# Side-chain changes in a minibinder for a bacterial dehydratase

The target is a bacterial dehydratase.

Target sequence: MTIPTFDSLNVGDKIPGLKTPSVSRHTLALYCGASGDHNPIHVDLDFAKSSGLDDVIAHGMLSAGYLAQMLTNWVPQSALKSFNNRFTAMTQIGDTVSCSGKIVEKFEKDGEKFIRLELYTNTPQAQTIVAEAVAVLA

Starting binder sequence: VRVRRVRPIDGRGLYVARVEDPDLPPDKRAVAFVDPDRRTAGVAVSPADGDEGESSVVHRPVEIVDD

Predicted complex (target, then binder):
Amino acid sequence: MTIPTFDSLNVGDKIPGLKTPSVSRHTLALYCGASGDHNPIHVDLDFAKSSGLDDVIAHGMLSAGYLAQMLTNWVPQSALKSFNNRFTAMTQIGDTVSCSGKIVEKFEKDGEKFIRLELYTNTPQAQTIVAEAVAVLA
Amino acid sequence: VRVRRVRPIDGRGLYVARVEDPDLPPDKRAVAFVDPDRRTAGVAVSPADGDEGESSVVHRPVEIVDD
């Protein structure tokens, strides 16, 4: 992994993206157990249908996890000072999740060099997350 | 922060663990996205009753607790 430097980057630059295989019910079962998010809307088909859905839906935080993976493929976790997500649509069973991001700000504070990122997840149906991250770079 | 049973999700290289935090308010949930090689994690805190609003992630060193 080649870690970018502050001076090597410009506002508007896109960061390396990530695209997942399609989300399966098996993945959601594993995520349910690992995360502790046991909401039946994600794993119980009868419950999802009784709630007006055609199928279970993915945890929003699963896609936030994929954004985190995209970020840590690019910079070390210790460089990430903040990472905030806003959920804008549901991810459906069978969707692929496309993660992307761009640099929206460069700034310096207390002798440290920071970038601000705007990040996204999208499925073929919708944008599912809009997020912000701040990283410190050399 | 302490985490248990770090798991790869469906073999895609995403590692997830439940966070053990006794100070976490009951209306919040915490999950760790773990780098098992570096033994570090991003800890995400979100509302416990759904994936709405904002969540925040803070880098923290982790202690992986095996069962």

All structures and binding outcomes described here are computational estimates, and none has been measured.

## The binder's loops and central strands

Trial 1 makes the binder change I9W, which is predicted to reduce affinity greatly compared with the starting design. The binder's Ile9 sits in a loop and rests against Leu30 and Tyr31 of a target helix. With tryptophan there, the binder has no reliable placement on the target, suggesting that the large ring does not fit where the compact aliphatic side chain does.

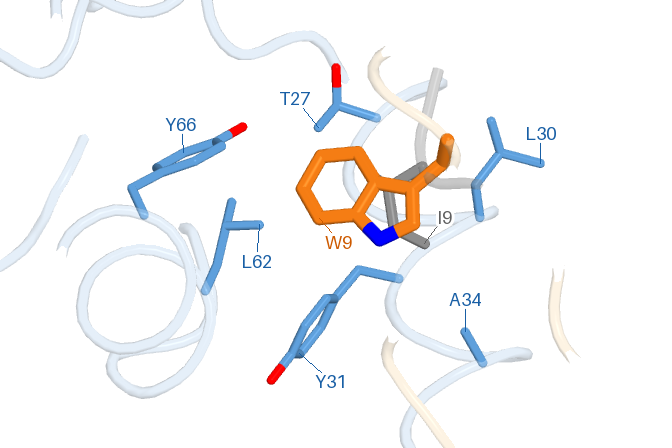
I9W beside target Leu30 and Tyr31, with the old side chain in gray, the new one in orange and target residues in blue. Dashes in these pictures mark polar contacts in a single prediction; the text counts only contacts that most of the models share.

With R12Y/D51R in trial 2, the modelled binder appears to bind less tightly. Binder Arg12 originally touches target Pro21 and hydrogen-bonds with Ser22 and Gln69, while binder Asp51 bonds to the backbone of target Gly60, near the like charge of Asp37. Reversing a repulsive charge can help, but this variant's pose is too uncertain to show which change is responsible. The starting design remains the current lead.

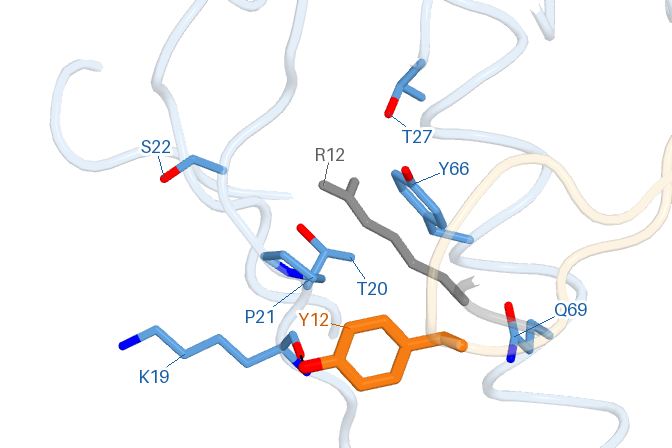
R12Y near target Pro21, Ser22 and Gln69.

With S46Y in trial 3, computed binding comes out stronger than for the current lead. Both side chains reach from the binder's fourth strand to target Met61, and the aromatic ring probably covers the methionine better than serine can. Elsewhere, binder Arg18 gains a hydrogen bond to the backbone of target Gly33, while binder Thr40 and Ala41 lose theirs to target Gln77. S46Y is carried forward.

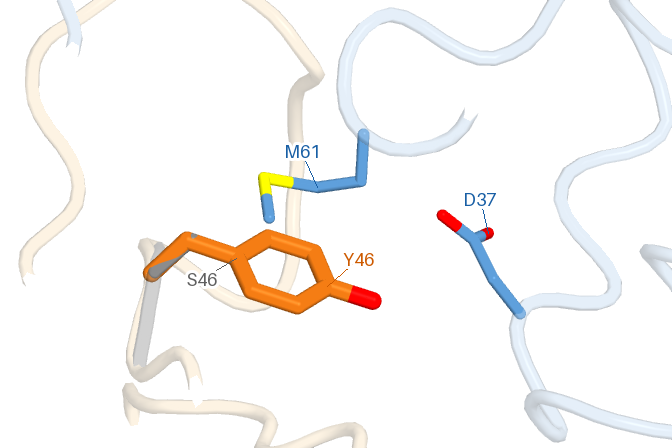
S46Y with target Met61 and Asp37.

As a result of R29K/E52M in trial 4, predicted affinity is essentially neither gained nor lost. Binder Lys29 keeps the salt bridge that arginine makes with target Asp37. Binder Met52 settles against target Phe87, which the glutamate only grazes, but this nonpolar contact brings no net benefit in the pair. Neither change is kept.

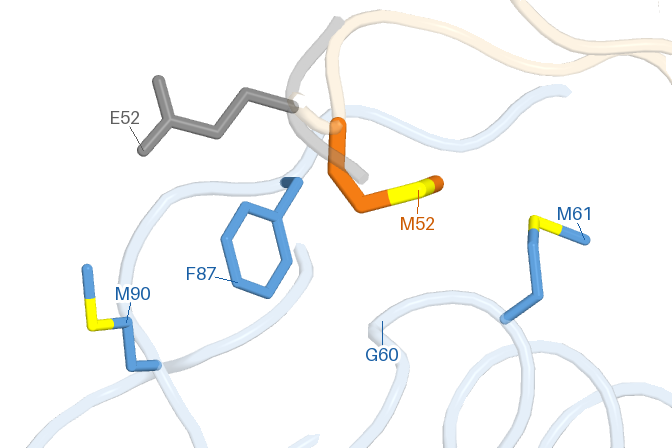
E52M near target Phe87 and Met90.

In trial 5, I9N/D51E is predicted to reduce affinity sharply compared with the current lead. Binder Asp51 has no persistent contact in this lead, whereas Ile9 lies against target Leu30 and Tyr31. The variant yields no dependable pose. A polar amide on that hydrophobic patch is a plausible cause, although this trial alone cannot separate the changes.

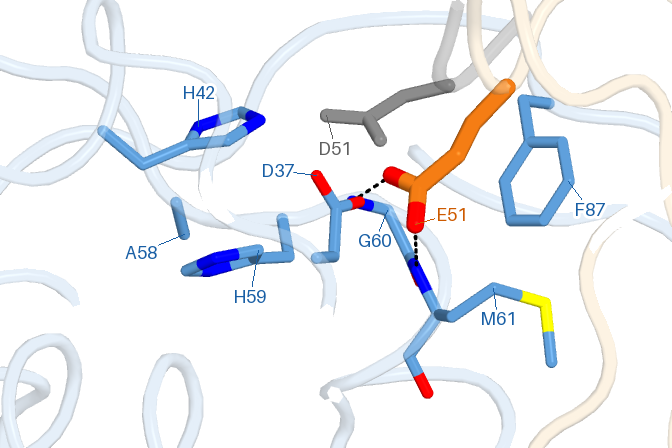
D51E near target Asp37 and Gly60.

With A30K/S55G in trial 6, the binder is expected to bind far less tightly. Binder Ala30 only brushes target Ser35, while binder Ser55, in the fifth strand, touches target Met61 and bonds to Asn85 through both backbone and side chain. The variant cannot be placed with confidence. Glycine may loosen the strand, or the long lysine may disturb its surroundings.

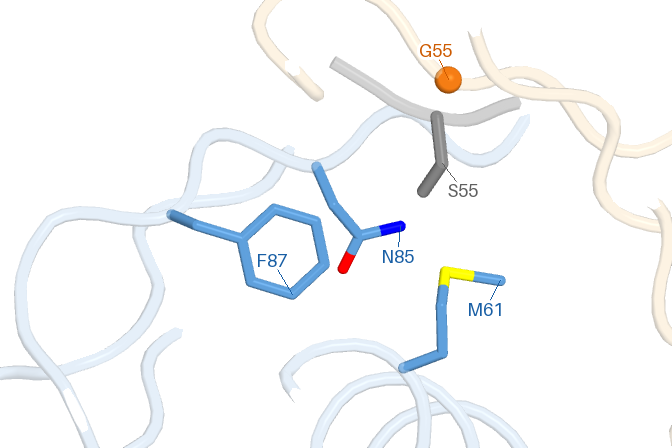
S55G with target Met61, Asn85 and Phe87.

With R12S in trial 7, computed binding comes out about equal to that of the current lead. The binder's loop residue gives up contact with target Pro21 and a backbone hydrogen bond to Gln69, and meets target Tyr66 instead. The arginine therefore seems dispensable, but serine offers no advantage and is not kept.

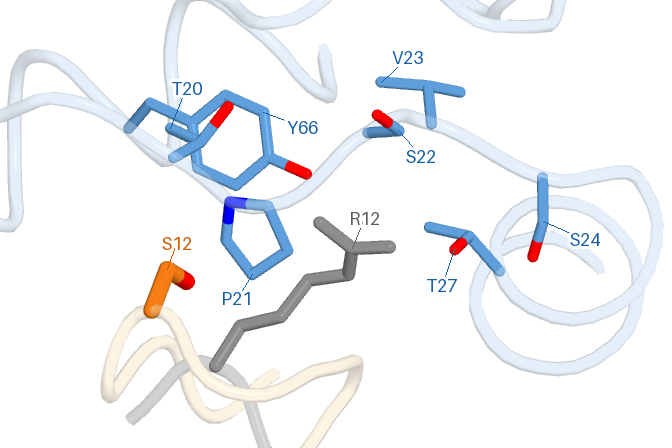
R12S near target Pro21 and Tyr66.

As a result of G13H/G53L in trial 8, much of the predicted affinity is lost. Both glycines lie in binder loops: Gly13 skims target Gln69, and Gly53 forms a backbone hydrogen bond with target Phe87. Glycine permits tight turns and close approaches, so either added side chain could be disruptive. No trustworthy pose emerges to settle which.

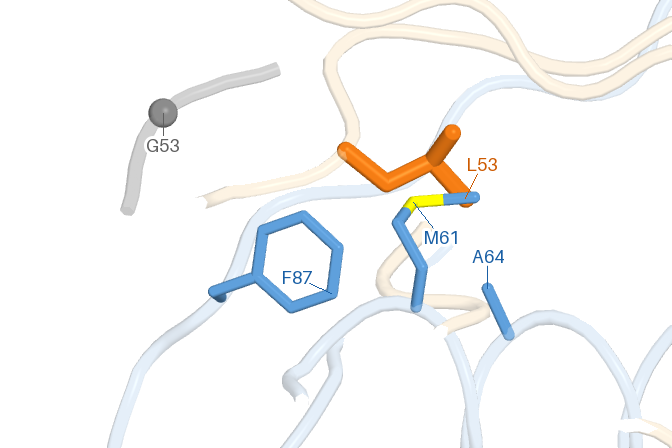
G53L, laid onto the earlier design's pose, near target Met61, Ala64 and Phe87.

## Around the target's Tyr31 helix and Asp37 loop

In trial 9, V16M is predicted to reduce affinity greatly. Val16, in the binder's second strand, fits against target Tyr31, Ala34 and Ser35, of which methionine retains only Tyr31. Binder Arg7 also loses target Ala34, and binder Arg18 loses target Gly33 and Ser35. New contacts with target Leu18 and Gln77 do not compensate. The longer side chain probably pushes this part of the sheet off the helix.

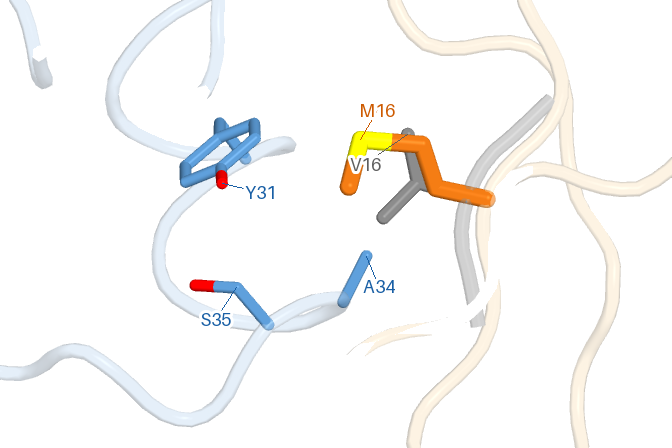
V16M with target Tyr31, Ala34 and Ser35.

With I9E/D51I in trial 10, the modelled binder appears to bind much less tightly. Binder Asp51 has no lasting contact to lose, but glutamate replaces the isoleucine that covers target Leu30 and Tyr31. Burying a charge there would be costly. This remains an inference, since the changes come together and the resulting pose is unreliable.

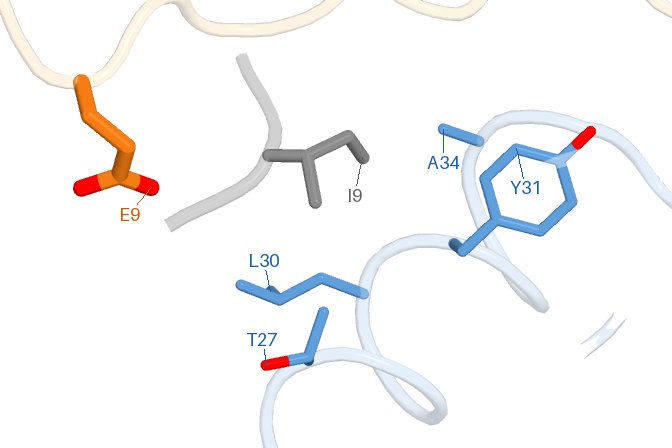
I9E, laid onto the earlier design's pose, beside target Leu30 and Tyr31.

With D51E alone in trial 11, computed binding comes out about level with the current lead, which stays in place. The longer side chain reaches the backbone of target Gly60 for a hydrogen bond but also approaches the negative charge of target Asp37, and these effects may cancel. Because D51E is tolerated by itself, I9N is the likely source of the loss in trial 5.

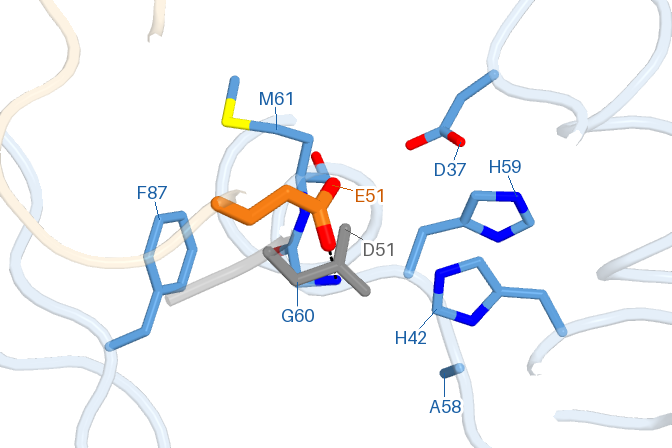
D51E with target Asp37, Gly60 and Met61.

## The face of the binder's sheet

As a result of G42L/V57A in trial 12, a great deal of predicted affinity is gained. Gly42, in the binder's fourth strand, hardly reaches target Gln77, whereas leucine lies against both Gln77 and Leu80. Binder Ala57 keeps valine's backbone hydrogen bond and contact with target Phe83. Leucine plausibly fills an empty space, and alanine may make room for it, but neither change is tested alone.

Other contacts shift too. Binder Asp10 gains a hydrogen bond to target Thr27, and binder Ile9 loses touch with target Tyr31. Target Gln77 now bonds to the backbone of binder Phe33, and to binder Thr40 in place of a packing contact. Both changes join S46Y in the current lead.

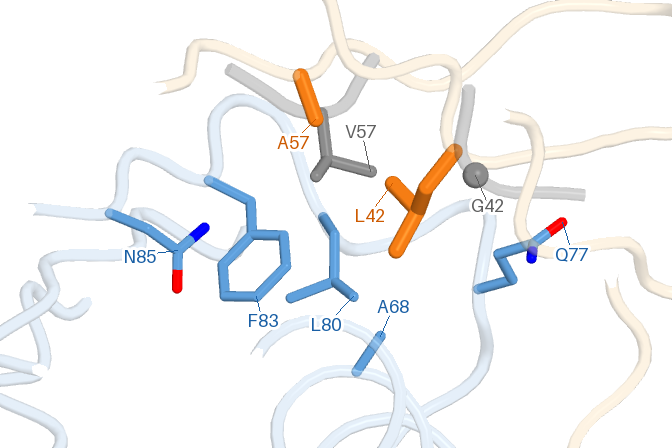
G42L/V57A with target Gln77, Leu80 and Phe83.

In trial 13, R12N/R18P is predicted to reduce affinity compared with this new lead. Binder position 12 makes at most glancing contact before or after. Binder Arg18, however, bonds backbone to backbone with target Ala34 and lies along Ser35 and Gly36, all of which proline merely skims. Proline lacks an amide hydrogen and suits strands poorly, which probably explains the loss despite a new bond from binder Arg29 to target Gly36.

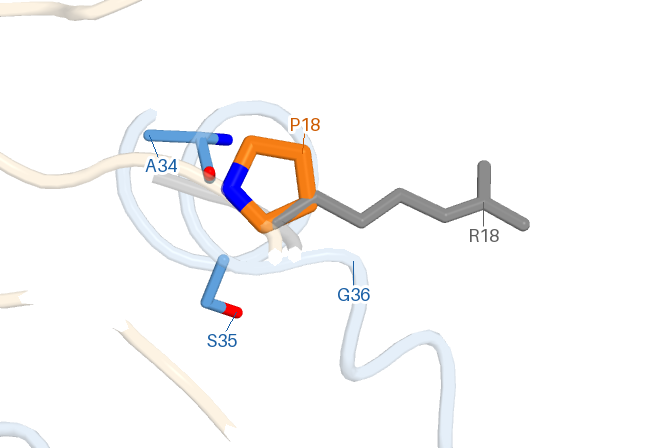
R18P beside target Ala34, Ser35 and Gly36.

With F33Q/T40H in trial 14, the binder is expected to bind less tightly. Phe33, in the binder's third strand, covers target Met61, Ala64, Gly65 and Ala68, a helical surface whose small residues leave room for a ring. Glutamine reaches only Gly65, bonding to its backbone. Binder positions 33, 40 and 41 all lose hydrogen bonds to target Gln77. Either kind of loss may matter, and added contacts with target Tyr31 and Gln77 do not make up the difference.

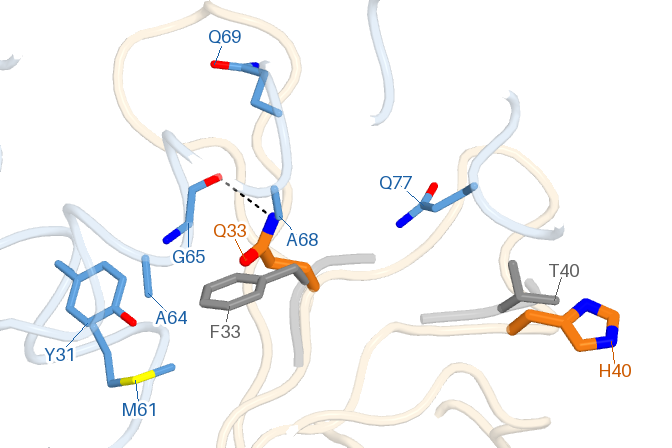
F33Q/T40H with target Met61, Ala64, Gly65, Ala68 and Gln77.

## The paired strands and the interface rim

With E54K in trial 15, computed binding comes out about equal to that of the current lead. Either side chain on the binder's fifth strand rests against target Arg86. Since reversing the charge matters so little, the contact probably owes little to electrostatic attraction. The lead retains glutamate.

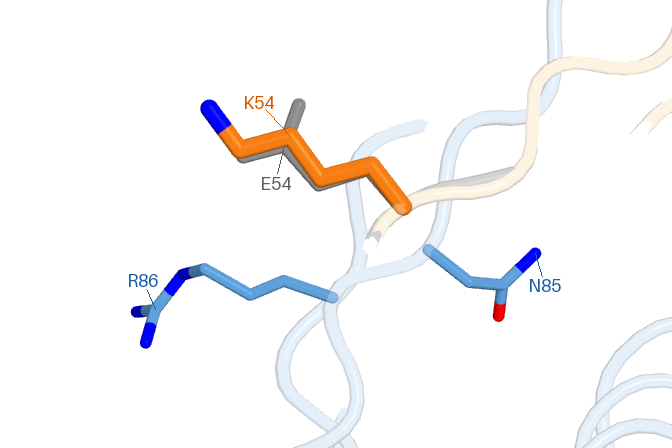
E54K beside target Asn85 and Arg86.

As a result of A44S/S55A in trial 16, predicted affinity is neither appreciably gained nor lost, and the pair is set aside. Binder position 44 stays at the fringe of target Met61, and binder Tyr46 loses a hydrogen bond it makes to target Asp37 in the current lead. Binder Ala55 gives up serine's side-chain bond to target Asn85, but keeps the backbone bond, still touches Met61 and adds Phe87. The hydroxyl thus seems optional while the strands remain paired.

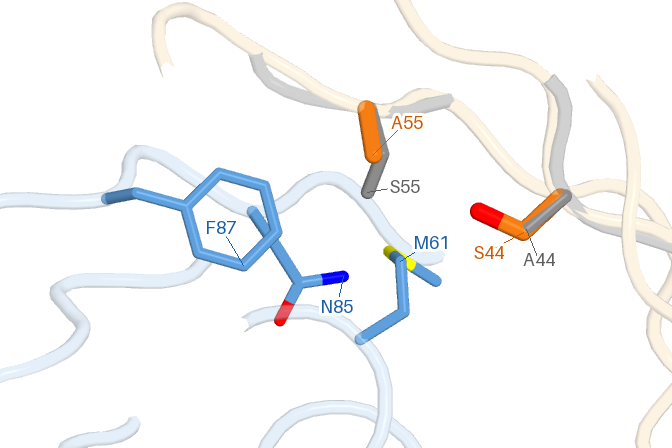
A44S/S55A with target Met61, Asn85 and Phe87.

In trial 17, R12Q/Y15F is predicted to preserve affinity. Neither binder residue engages the target consistently in the current lead. Afterward, binder Gln12 just brushes target Gln69 and binder Phe15 remains uninvolved, as befits peripheral positions. The lead is unchanged.

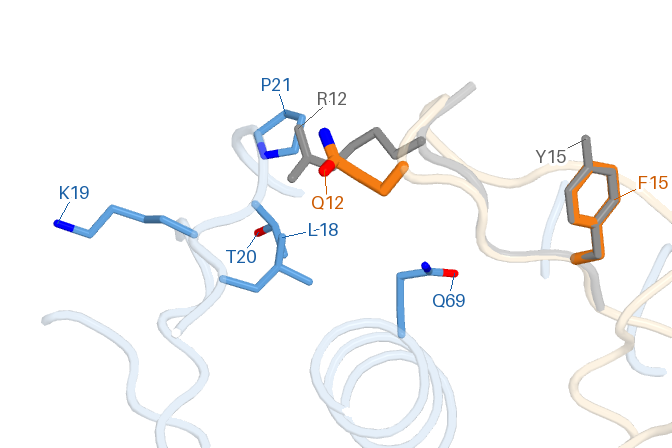
R12Q/Y15F with target Thr20, Pro21 and Gln69.

With R29L/E54S in trial 18, the modelled binder appears to bind about as tightly as the current lead. Binder Leu29 still touches target Asp37 but cannot form a salt bridge, and binder Ser54 has only faint contact with target Asn85, Arg86 and Phe87. Neither charge seems essential, perhaps because water competes for these groups. Neither change is carried forward.

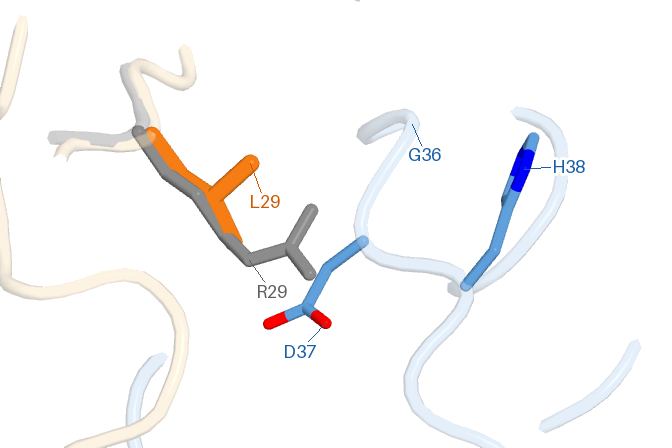
R29L near target Gly36, Asp37 and His38.

With R29K in trial 19, computed binding again comes out about equal. Binder Lys29 reproduces both the contact and the salt bridge with target Asp37, in keeping with the tolerance seen in trials 4 and 18. Arginine stays.

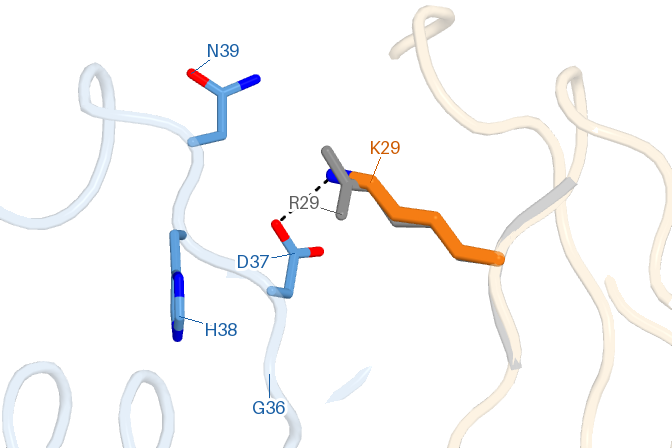
R29K with target Asp37 and its neighbors Gly36, His38 and Asn39.

## What the target asks of a binder

The best design overall is that of trial 12. It carries G42L/S46Y/V57A, has a confidently modelled interface, and is predicted to bind far more strongly than the starting design.

Final binder sequence: VRVRRVRPIDGRGLYVARVEDPDLPPDKRAVAFVDPDRRTALVAVYPADGDEGESSAVHRPVEIVDD

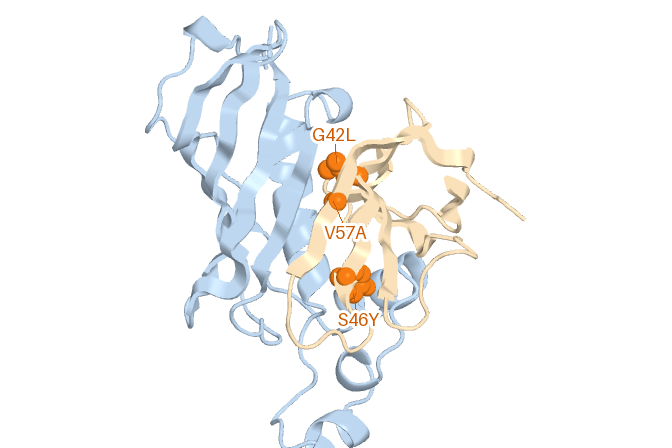
The whole final complex, with the target in pale blue, the binder in pale orange and the side chains of G42L/S46Y/V57A as orange spheres.

The predictions favor a binder sheet that covers the target with nonpolar side chains of matching size. Binder Tyr46 suits target Met61, and binder Phe33 spans the helix from target Met61 to Ala68. Binder Leu42 with Ala57, supported only as a pair, suits the surface around target Gln77, Leu80 and Phe83. Along the helix from target Leu30 to Ser35, the compact hydrophobic side chains of binder Ile9 and Val16 are preferred.

The favored design also keeps its backbone hydrogen bonds, from binder Arg18 to target Ala34 and from binder Gly53, Ser55 and Ala57 to target Phe87, Asn85 and Phe83, respectively. Charge seems to matter less, since binder positions 12, 29 and 54 each accept more than one replacement with little predicted effect.

The clearest changes to avoid in the binder are tryptophan at 9 and methionine at 16, followed by polar or charged residues at 9. On the less direct evidence of paired changes, the predictions also favor keeping proline out of position 18 and glycine out of 55, keeping positions 13, 30 and 53 small, and retaining Phe33 and Thr40.